Researcher: The target is a DUF7344 domain-containing protein from Halobacteriales, possibly just one domain of it, and the binder is a nanobody.

The target sequence is: MVDRLFEAMSNTQRRRVLVALLERDSREDVPIPEAVHTGEKTLTGLRREMHHSHLPKLEAMGYVRWDQDSQTVTRGPQFEEIAPLLQLLLTNEDALPDEFP

The starting nanobody is: QVQLQESGGGLVQPGGSLRLSCAASGSISLLLNMGWYRQAPGKQREQVATIYRYSGPEYADSVKGRFTISRDNAKNTVYLQMNSLKPEDTAVYYCNARYGGPGGPSEVSWGQGTQVTVSS

A model of the two together, with the target as the first chain:
């Protein structure tokens, strides 16, 4: 369990997806990559990275439900497992590197 | 509990502009998002705009390109700049905030609302 939490958190794009889900009501759809696009990558490049790596991984861990037709994610059945860690980090943001999430 | 105070509503002609403000006060542990909703007579309350801590802002399709949400963290205040106003924008505008702590459900506070009337 703990290793899975830290594996999910080991990549910037996965952290941004998880934080975007935390920031919203539990039933809201989050458009990906649009909601987490910071401009450092093109939307096309970020979409490819999300599709091939990050969303499949987060879905397999149970943290997201990924709707490929609508290009959105919602909280997965195991999201409550990682939500307290996310909240702890956000509450202690001053102790984290400036580039967090 | 978070207390929300809206201001900036009023009467304006079509094509005009207004800027709404919502100041948050009280005990705010983790502010997740703030936003604006509106309710016209006989209609359901609808989202207008939401600003998040990390994600980009979201807008209703009917206001995209005309309204801009922004935040002043130093003042704990969120703003809604409303340009190119139309009669169909007439409504009571409500500010809300979602906040919470670890392991618990998030809480939502609402303001009292401010009237926006767009009329010839």
């Amino acid at each position: 369990m703990v290793d899975r939490l830290f594996e999910a958190m080991s990549n910037t794009q996965r952290r941004r997806v998880l934080v975007a889900l935390l920031e919203r009501d539990s039933r809201e759809d989050v458009p990906i990559p649009e909601a987490v696009h910071t401009g450092e990558k093109t939307l096309t490049g970020l979409r490819r990275e999300m599709h091939h790596s990050h969303l499949p991984k987060l879905e397999a861990m149970g943290y997201v439900r990924w709707d490929q037709d609508s290009q959105t994610v919602t909280r997965g059945p195991q999201f409550e497992e990682i939500a307290p860690l996310l909240q702890l980090l956000l509450t202690n943001e001053d102790a984290l590197p400036d580039e967090f999430p | 509990q978070v207390q929300l105070q809206e201001s900036g509503g009023g009467l304006v002609q079509p094509g005009g502009s207004l800027r709404l403000s919502c100041a948050a006060s009280g005990s705010i542990s983790l502010l997740l998002n703030m936003g604006w909703y509106r309710q016209a007579p006989g209609k359901q309350r609808e989202q207008v705009a939401t600003i998040y801590r990390y994600s980009g802002p979201e807008y209703a399709d009917s206001v995209k390109g005309r309204f801009t949400i922004s935040r002043d963290n130093a003042k704990n205040t969120v703003y809604l700049q409303m340009n190119s106003l139309k009669p169909e924008d007439t409504a009571v505008y409500y500010c809300n905030a979602r906040y919470g702590g670890p392991g618990g459900p998030s809480e939502v506070s609402w303001g009292q609302g401010t009237q926006v009337t767009v009329s010839s």

Numbering runs sequentially along each chain, not by an antibody scheme. What is the site like?

Modeller: It combines the target's helical stretch from Val19 to Glu23, the following loop with Arg24 and Asp25, and a helical patch of Gln87, Leu90, Thr91 and Glu93. Ala35 and Pro101 lie nearby. Every structure and binding verdict here is computed, not measured. Each candidate is compared with the parent sequence, meaning the best design so far.

Researcher: Start with R53K and G100I. Arg53 in CDR2 salt-bridges to target Glu93 and hydrogen-bonds through its backbone to Glu23, while Gly100 in CDR3 has no steady contact. How is predicted binding affected?

Modeller: Positively, so both swaps enter the parent sequence. Lys53 keeps arginine's contacts, and Ile100 rests against target Gln87. Binder Leu30 also gains target Thr91, and binder Tyr54 packs against Glu93. The added nonpolar surface may help, but neither swap is isolated.

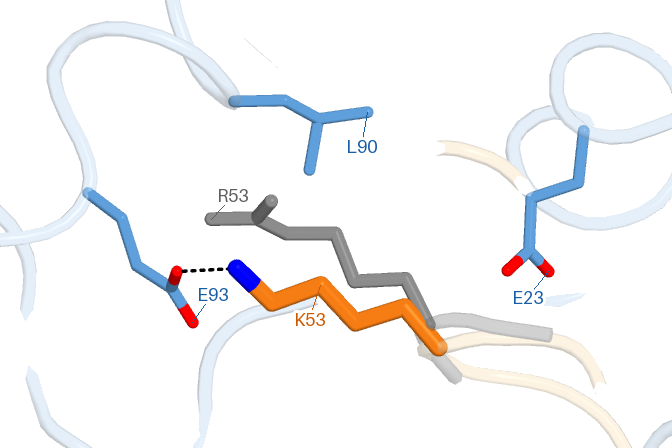
R53K near target Glu23, Leu90 and Glu93, with the old side chain gray, the new one orange and target residues blue. Here and below, any dashes link polar atoms that lie close in one sampled model; only those that persist from model to model count as bonds in the text.

Researcher: Next are L32T and G104A. Leu32 in CDR1 lies against target Glu23, and Gly104 in CDR3 grazes Gln87. Is the predicted effect beneficial, detrimental or neutral?

Modeller: Detrimental. Thr32 still meets Glu23, but Ala104 makes no steady contact, and binder Tyr54 loses its packing against target Glu93. Threonine may cover less surface, or alanine may restrict the loop.

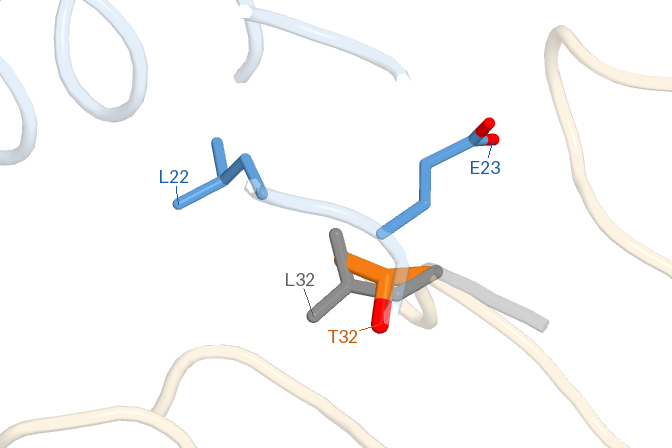
L32T beside target Leu22 and Glu23.

Researcher: Take L32I, N33R and Y52I. Binder Leu32 touches target Glu23, Asn33 hydrogen-bonds to its backbone, and Tyr52 covers Glu23 and Arg24. Would this candidate be expected to bind less well than the parent sequence?

Modeller: Yes, far less well, and no reliable pose emerges. All these swaps alter the surface around Glu23, which may need a close fit, but the blame can't be assigned.

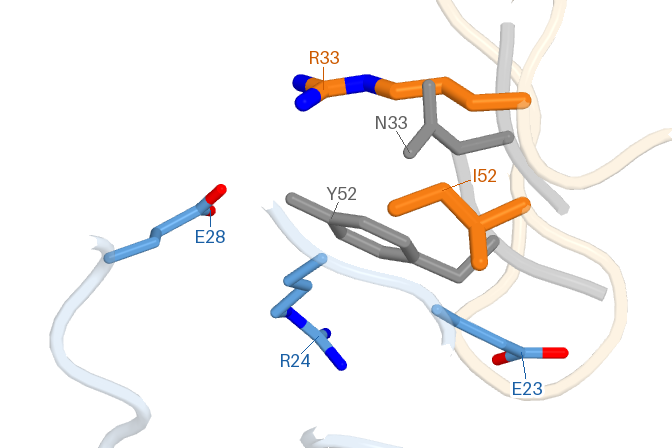
Y52I and N33R near target Glu23, Arg24 and Glu28.

Researcher: Consider Y54T, P57I and V108S. Binder Tyr54 spreads over target Val19, Glu23, Leu90, Glu93 and Pro101, hydrogen-bonding to Glu23 and Glu93. Pro57 and Val108 have no steady contacts. How does modelled engagement change?

Modeller: It strengthens, and all three carry forward. Thr54 concentrates on Glu23, packing against it and bonding through both backbone and hydroxyl. Binder Ser55 gains target Ala20, although backbone bonds from binder Lys53 to Glu23 and Gly56 to Ala35 go. Ile57 and Ser108 remain off the interface. The smaller threonine might let CDR2 settle differently, but the other swaps could contribute.

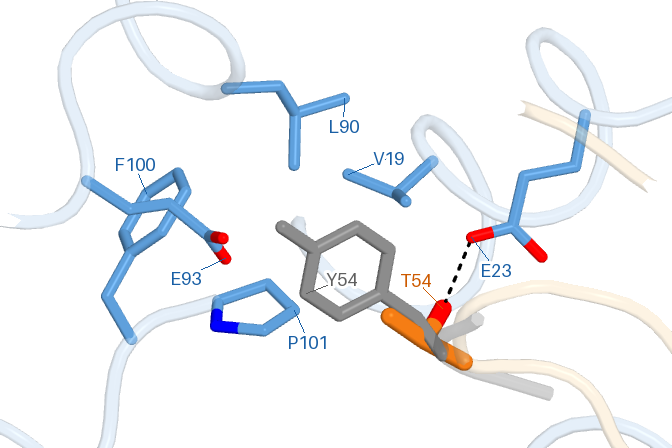
Y54T among target Val19, Glu23, Leu90, Glu93, Phe100 and Pro101.

Researcher: Gly101 in CDR3 now has no steady contact. With G101L, would the predicted complex be more or less stable?

Modeller: About equally stable, so the parent sequence stands. Leu101 finds no partner either, which probably explains it. Binder Arg98 gains packing and a hydrogen bond with target Arg24, but also approaches the like-charged Arg75.

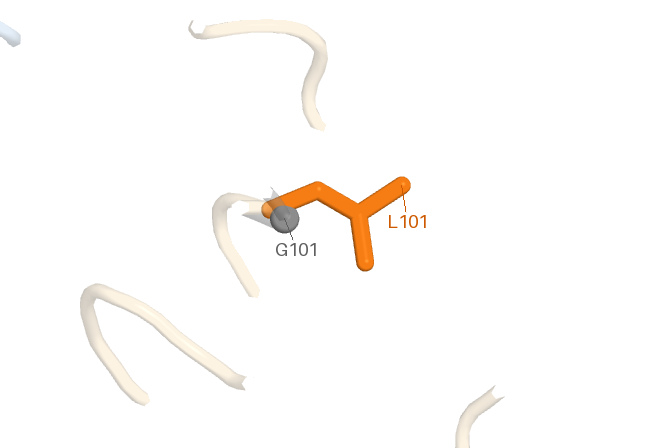
G101L, with no target residue close enough to draw.

Researcher: What about L32F, G56R and G104D? Binder Leu32 rests on target Glu23, while Gly56 and Gly104 just brush Ala35 and Gln87, respectively. Is that a predicted upgrade?

Modeller: No, a severe downgrade, without a trustworthy pose. Each swap adds bulk and two remove flexible glycines, so crowding or loop strain is plausible.

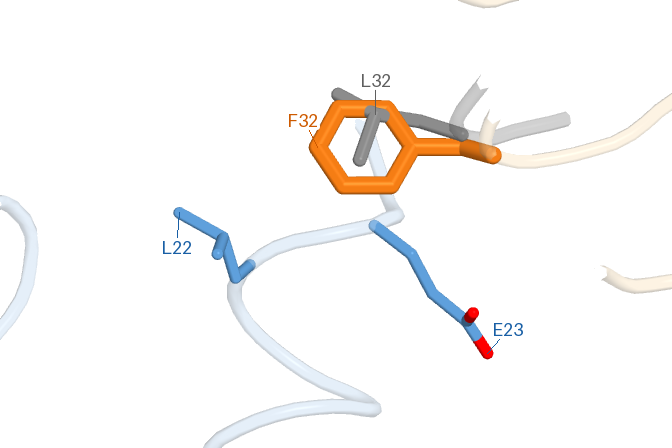
L32F beside target Leu22 and Glu23.

Researcher: Now S29K, L30R and Y52R. In the binder, Ser29 skims target Thr91, Leu30 sits on Leu90 and Thr91, and Tyr52 on Glu23 and Arg24. What happens to predicted binding?

Modeller: It falls sharply, and the pose is uncertain. Despite the site's acidic residues, these positive charges would land near nonpolar Leu90 and positive Arg24, which may be the trouble.

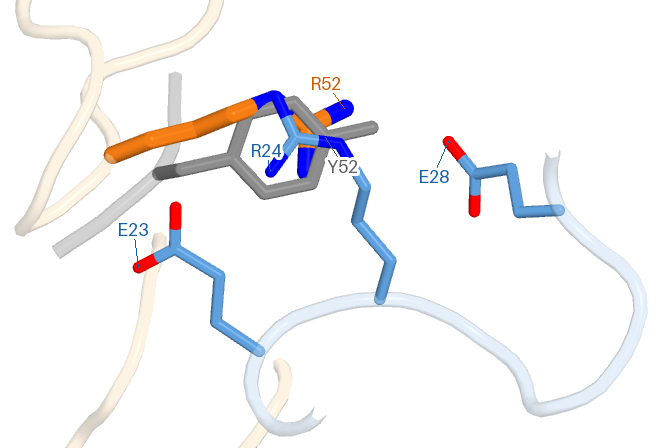
Y52R near target Glu23, Arg24 and Glu28.

Researcher: G56M replaces the CDR2 glycine that lightly touches target Ala35. Which label does the prediction give it: beneficial, detrimental or neutral?

Modeller: Strongly detrimental. Met56 packs against Ala35, and binder Lys53 gains contacts with target Glu23 and Leu90. However, binder Ser55 loses Ala20 and its hydrogen bonds to Glu23. The added side chain seems to dislodge its neighbour.

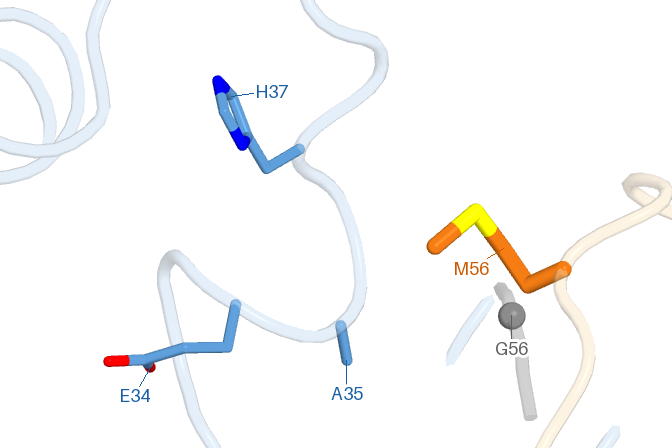
G56M near target Glu34, Ala35 and His37.

Researcher: Take Y52W, K53R and S55E. Binder Tyr52 covers target Glu23 and Arg24, and Lys53 touches Glu23 and pairs with Glu93. Ser55 nestles against Ala20 and Ala35, hydrogen-bonding to Glu23 and Arg24. Is weaker binding expected?

Modeller: Yes, much weaker, with no dependable pose. Arginine at 53 worked in the starting model, so suspicion falls more on the bulky tryptophan or on placing glutamate beside target Glu23.

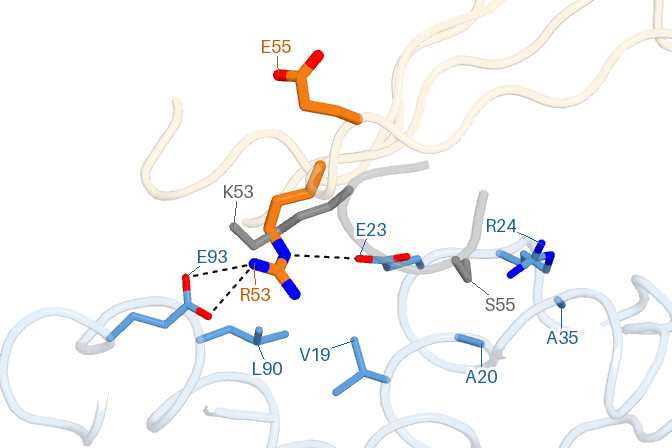
K53R and S55E near target Ala20, Glu23, Arg24, Ala35 and Glu93.

Researcher: G56F puts a ring where binder Gly56 grazes target Ala35. How does that change predicted engagement?

Modeller: It weakens it greatly. Phe56 reaches target Pro31, Glu34 and Ala35, and binder Lys53 regains its backbone bond to Glu23. Yet Ser55 again loses Ala20 and its bonds to Glu23. As with methionine, the new packing apparently can't repay that loss.

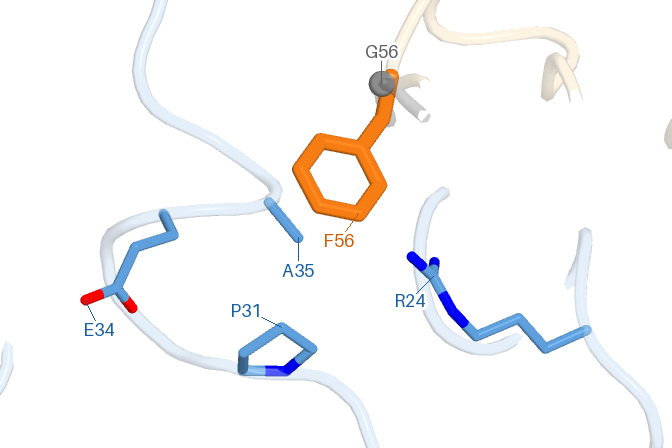
G56F among target Arg24, Pro31, Glu34 and Ala35.

Researcher: Next come L30Y and T54S. Binder Leu30 contacts target Leu90 and Thr91, while Thr54 packs against and hydrogen-bonds to Glu23. Would the modelled complex gain or lose stability?

Modeller: It stays about as stable, and neither swap is kept. Tyr30 meets Leu90 and Glu93, Ser54 keeps the hydrogen bonds without the packing, and binder Ile100 gains Leu90 and Thr91. Binder Lys53 and Arg98 lose their salt bridges to target Glu93 and Asp25, and Arg98 nears Arg75. Gains and losses may cancel.

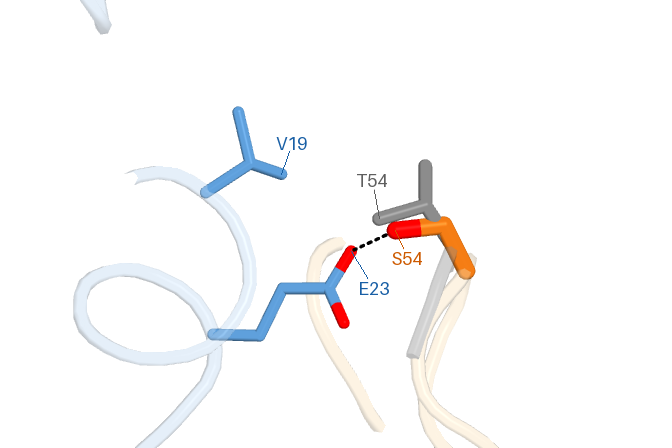
T54S beside target Val19 and Glu23.

Researcher: L30V shortens the CDR1 leucine lying on target Leu90 and Thr91. Do the predictions make it an upgrade?

Modeller: Yes, an upgrade, and it joins the parent sequence. Val30 holds the same partners. Binder Arg98 trades its salt bridge with target Asp25 for packing on Arg24 and hydrogen bonds to the backbone of Leu22 and Arg24. Compact valine may seat better, though the contacts don't fully explain the gain.

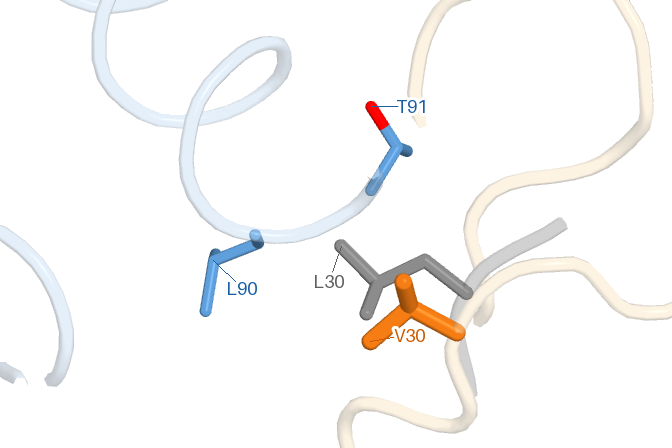
L30V against target Leu90 and Thr91.

Researcher: Binder Lys53 forms a salt bridge with target Glu93. How does K53N affect computed binding?

Modeller: Negatively. Asn53 only brushes target Glu23, and binder Thr54 loses its packing against Glu23 and Pro101. Short, neutral asparagine presumably can't replace the reach and charge that lysine and arginine share.

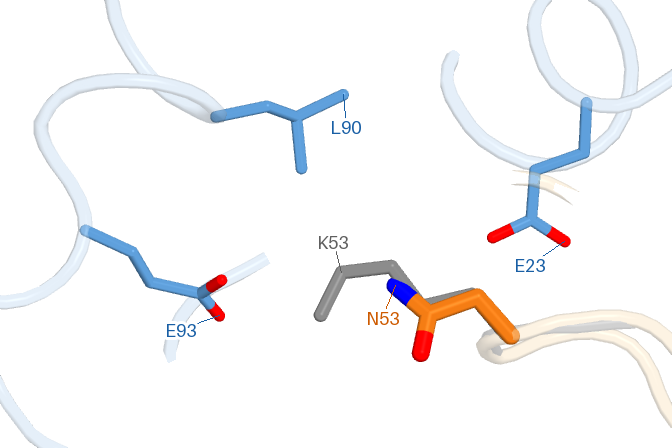
K53N near target Glu23, Leu90 and Glu93.

Researcher: Consider S55D with I100L. Binder Ser55 touches target Ala20 and Ala35 and bonds to Glu23 and Arg24, while Ile100 lies on Gln87 and Thr91. Is the forecast beneficial, detrimental or neutral?

Modeller: Heavily detrimental. Asp55 has no steady contact, and Leu100 keeps only Gln87. Binder Val30 loses target Thr91, Thr54 loses Pro101, and Arg98 returns from Leu22 to Asp25. Binder Glu58 also nears the like-charged target Glu28. Repulsion between Asp55 and Glu23 is plausible, though this pair can't separate the swaps.

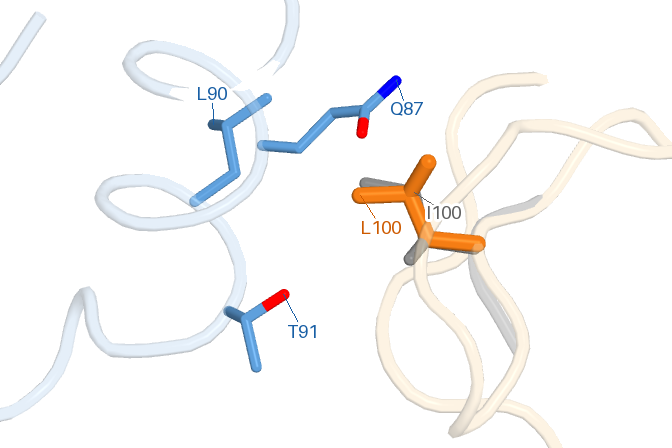
I100L near target Gln87, Leu90 and Thr91.

Researcher: Y52D and S55G replace the binder's ring over target Glu23 and Arg24 and the serine bonded to both. Would this candidate be predicted to bind less well?

Modeller: Yes, by a wide margin, and it has no convincing pose. Losing both ring and hydroxyl, while adding an acid near Glu23, probably leaves too little holding CDR2 in place.

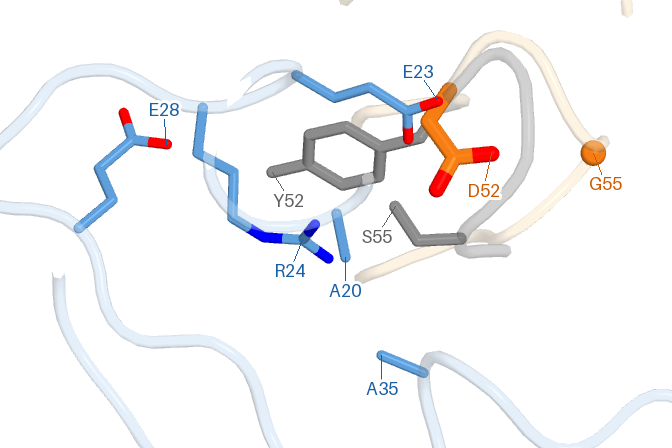
S55G and Y52D laid onto the earlier design's pose, near target Ala20, Glu23, Arg24, Glu28 and Ala35.

Researcher: Ser106 in CDR3 makes only glancing contact with target Gln87. What does S106T do to modelled engagement?

Modeller: It leaves it essentially unchanged, so serine stays. Thr106 packs against target Leu22, but that contact seems too peripheral to matter.

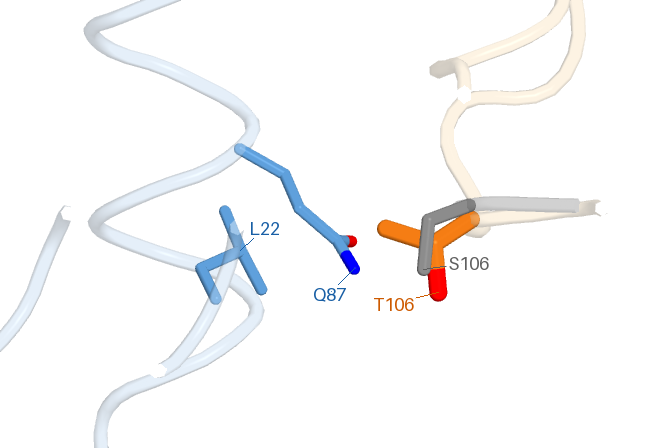
S106T near target Leu22 and Gln87.

Researcher: Take S55D alone, replacing the binder serine that meets target Ala20, Glu23, Arg24 and Ala35. Is the predicted complex more or less stable?

Modeller: Far less stable. Asp55 makes no steady contact, and binder Thr54 loses target Pro101, so this swap is enough to cause a large drop. Serine's hydroxyl can donate a hydrogen bond to Glu23, whereas aspartate can't and would likely repel it.

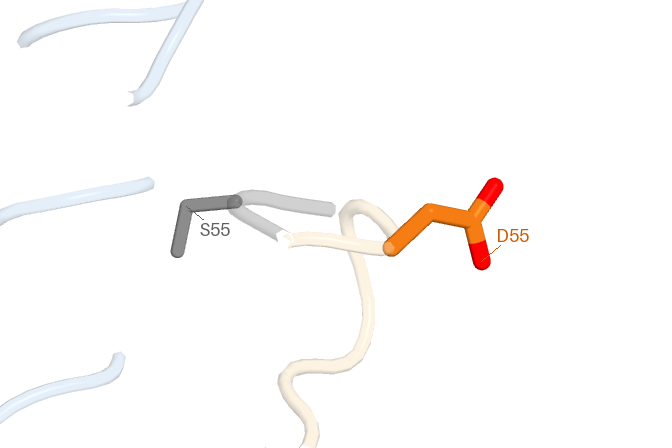
S55D, with the old binder laid onto the new pose and no target residue close enough to draw.

Researcher: Which design comes out best overall?

Modeller: The one carrying L30V, R53K, Y54T, P57I, G100I and V108S. It is predicted to bind far better than the start, with a confidently modelled interface.

Its sequence is: QVQLQESGGGLVQPGGSLRLSCAASGSISVLLNMGWYRQAPGKQREQVATIYKTSGIEYADSVKGRFTISRDNAKNTVYLQMNSLKPEDTAVYYCNARYIGPGGPSESSWGQGTQVTVSS

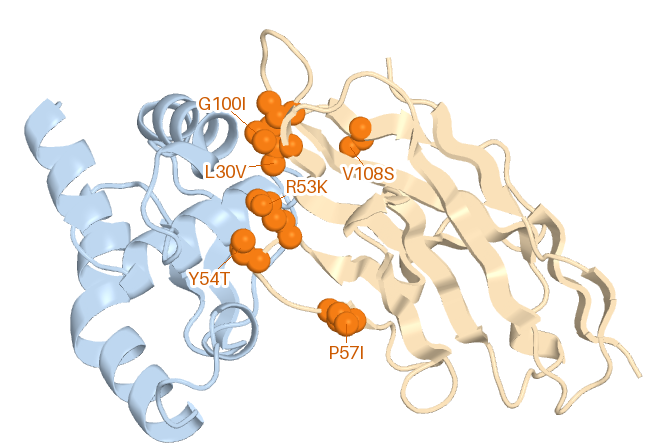
The final complex, with the target pale blue, the binder pale orange and side chains that differ from the start as orange spheres.

Researcher: So what does this target want from a binder?

Modeller: The predictions favor a close fit around target Glu23 and Arg24. That means small hydroxyl side chains at binder positions 54 and 55, especially Ser55, with glycine at 56. Leu32, Asn33 and Tyr52 complete that surface and look worth keeping, though they are only ever swapped in combinations.

Around that core, they favor a long positive side chain at 53 for target Glu93, compact valine at 30 for Leu90 and Thr91, and probably nonpolar isoleucine at 100 for Gln87 and Thr91. Binder Glu58 pairs with target Arg24, and Arg98 bonds to the backbone of Leu22 and Arg24, though neither is tested directly. The predictions argue against an acid at 55, bulk at 56, and new packing that costs Ser55 its hydrogen bonds to Glu23.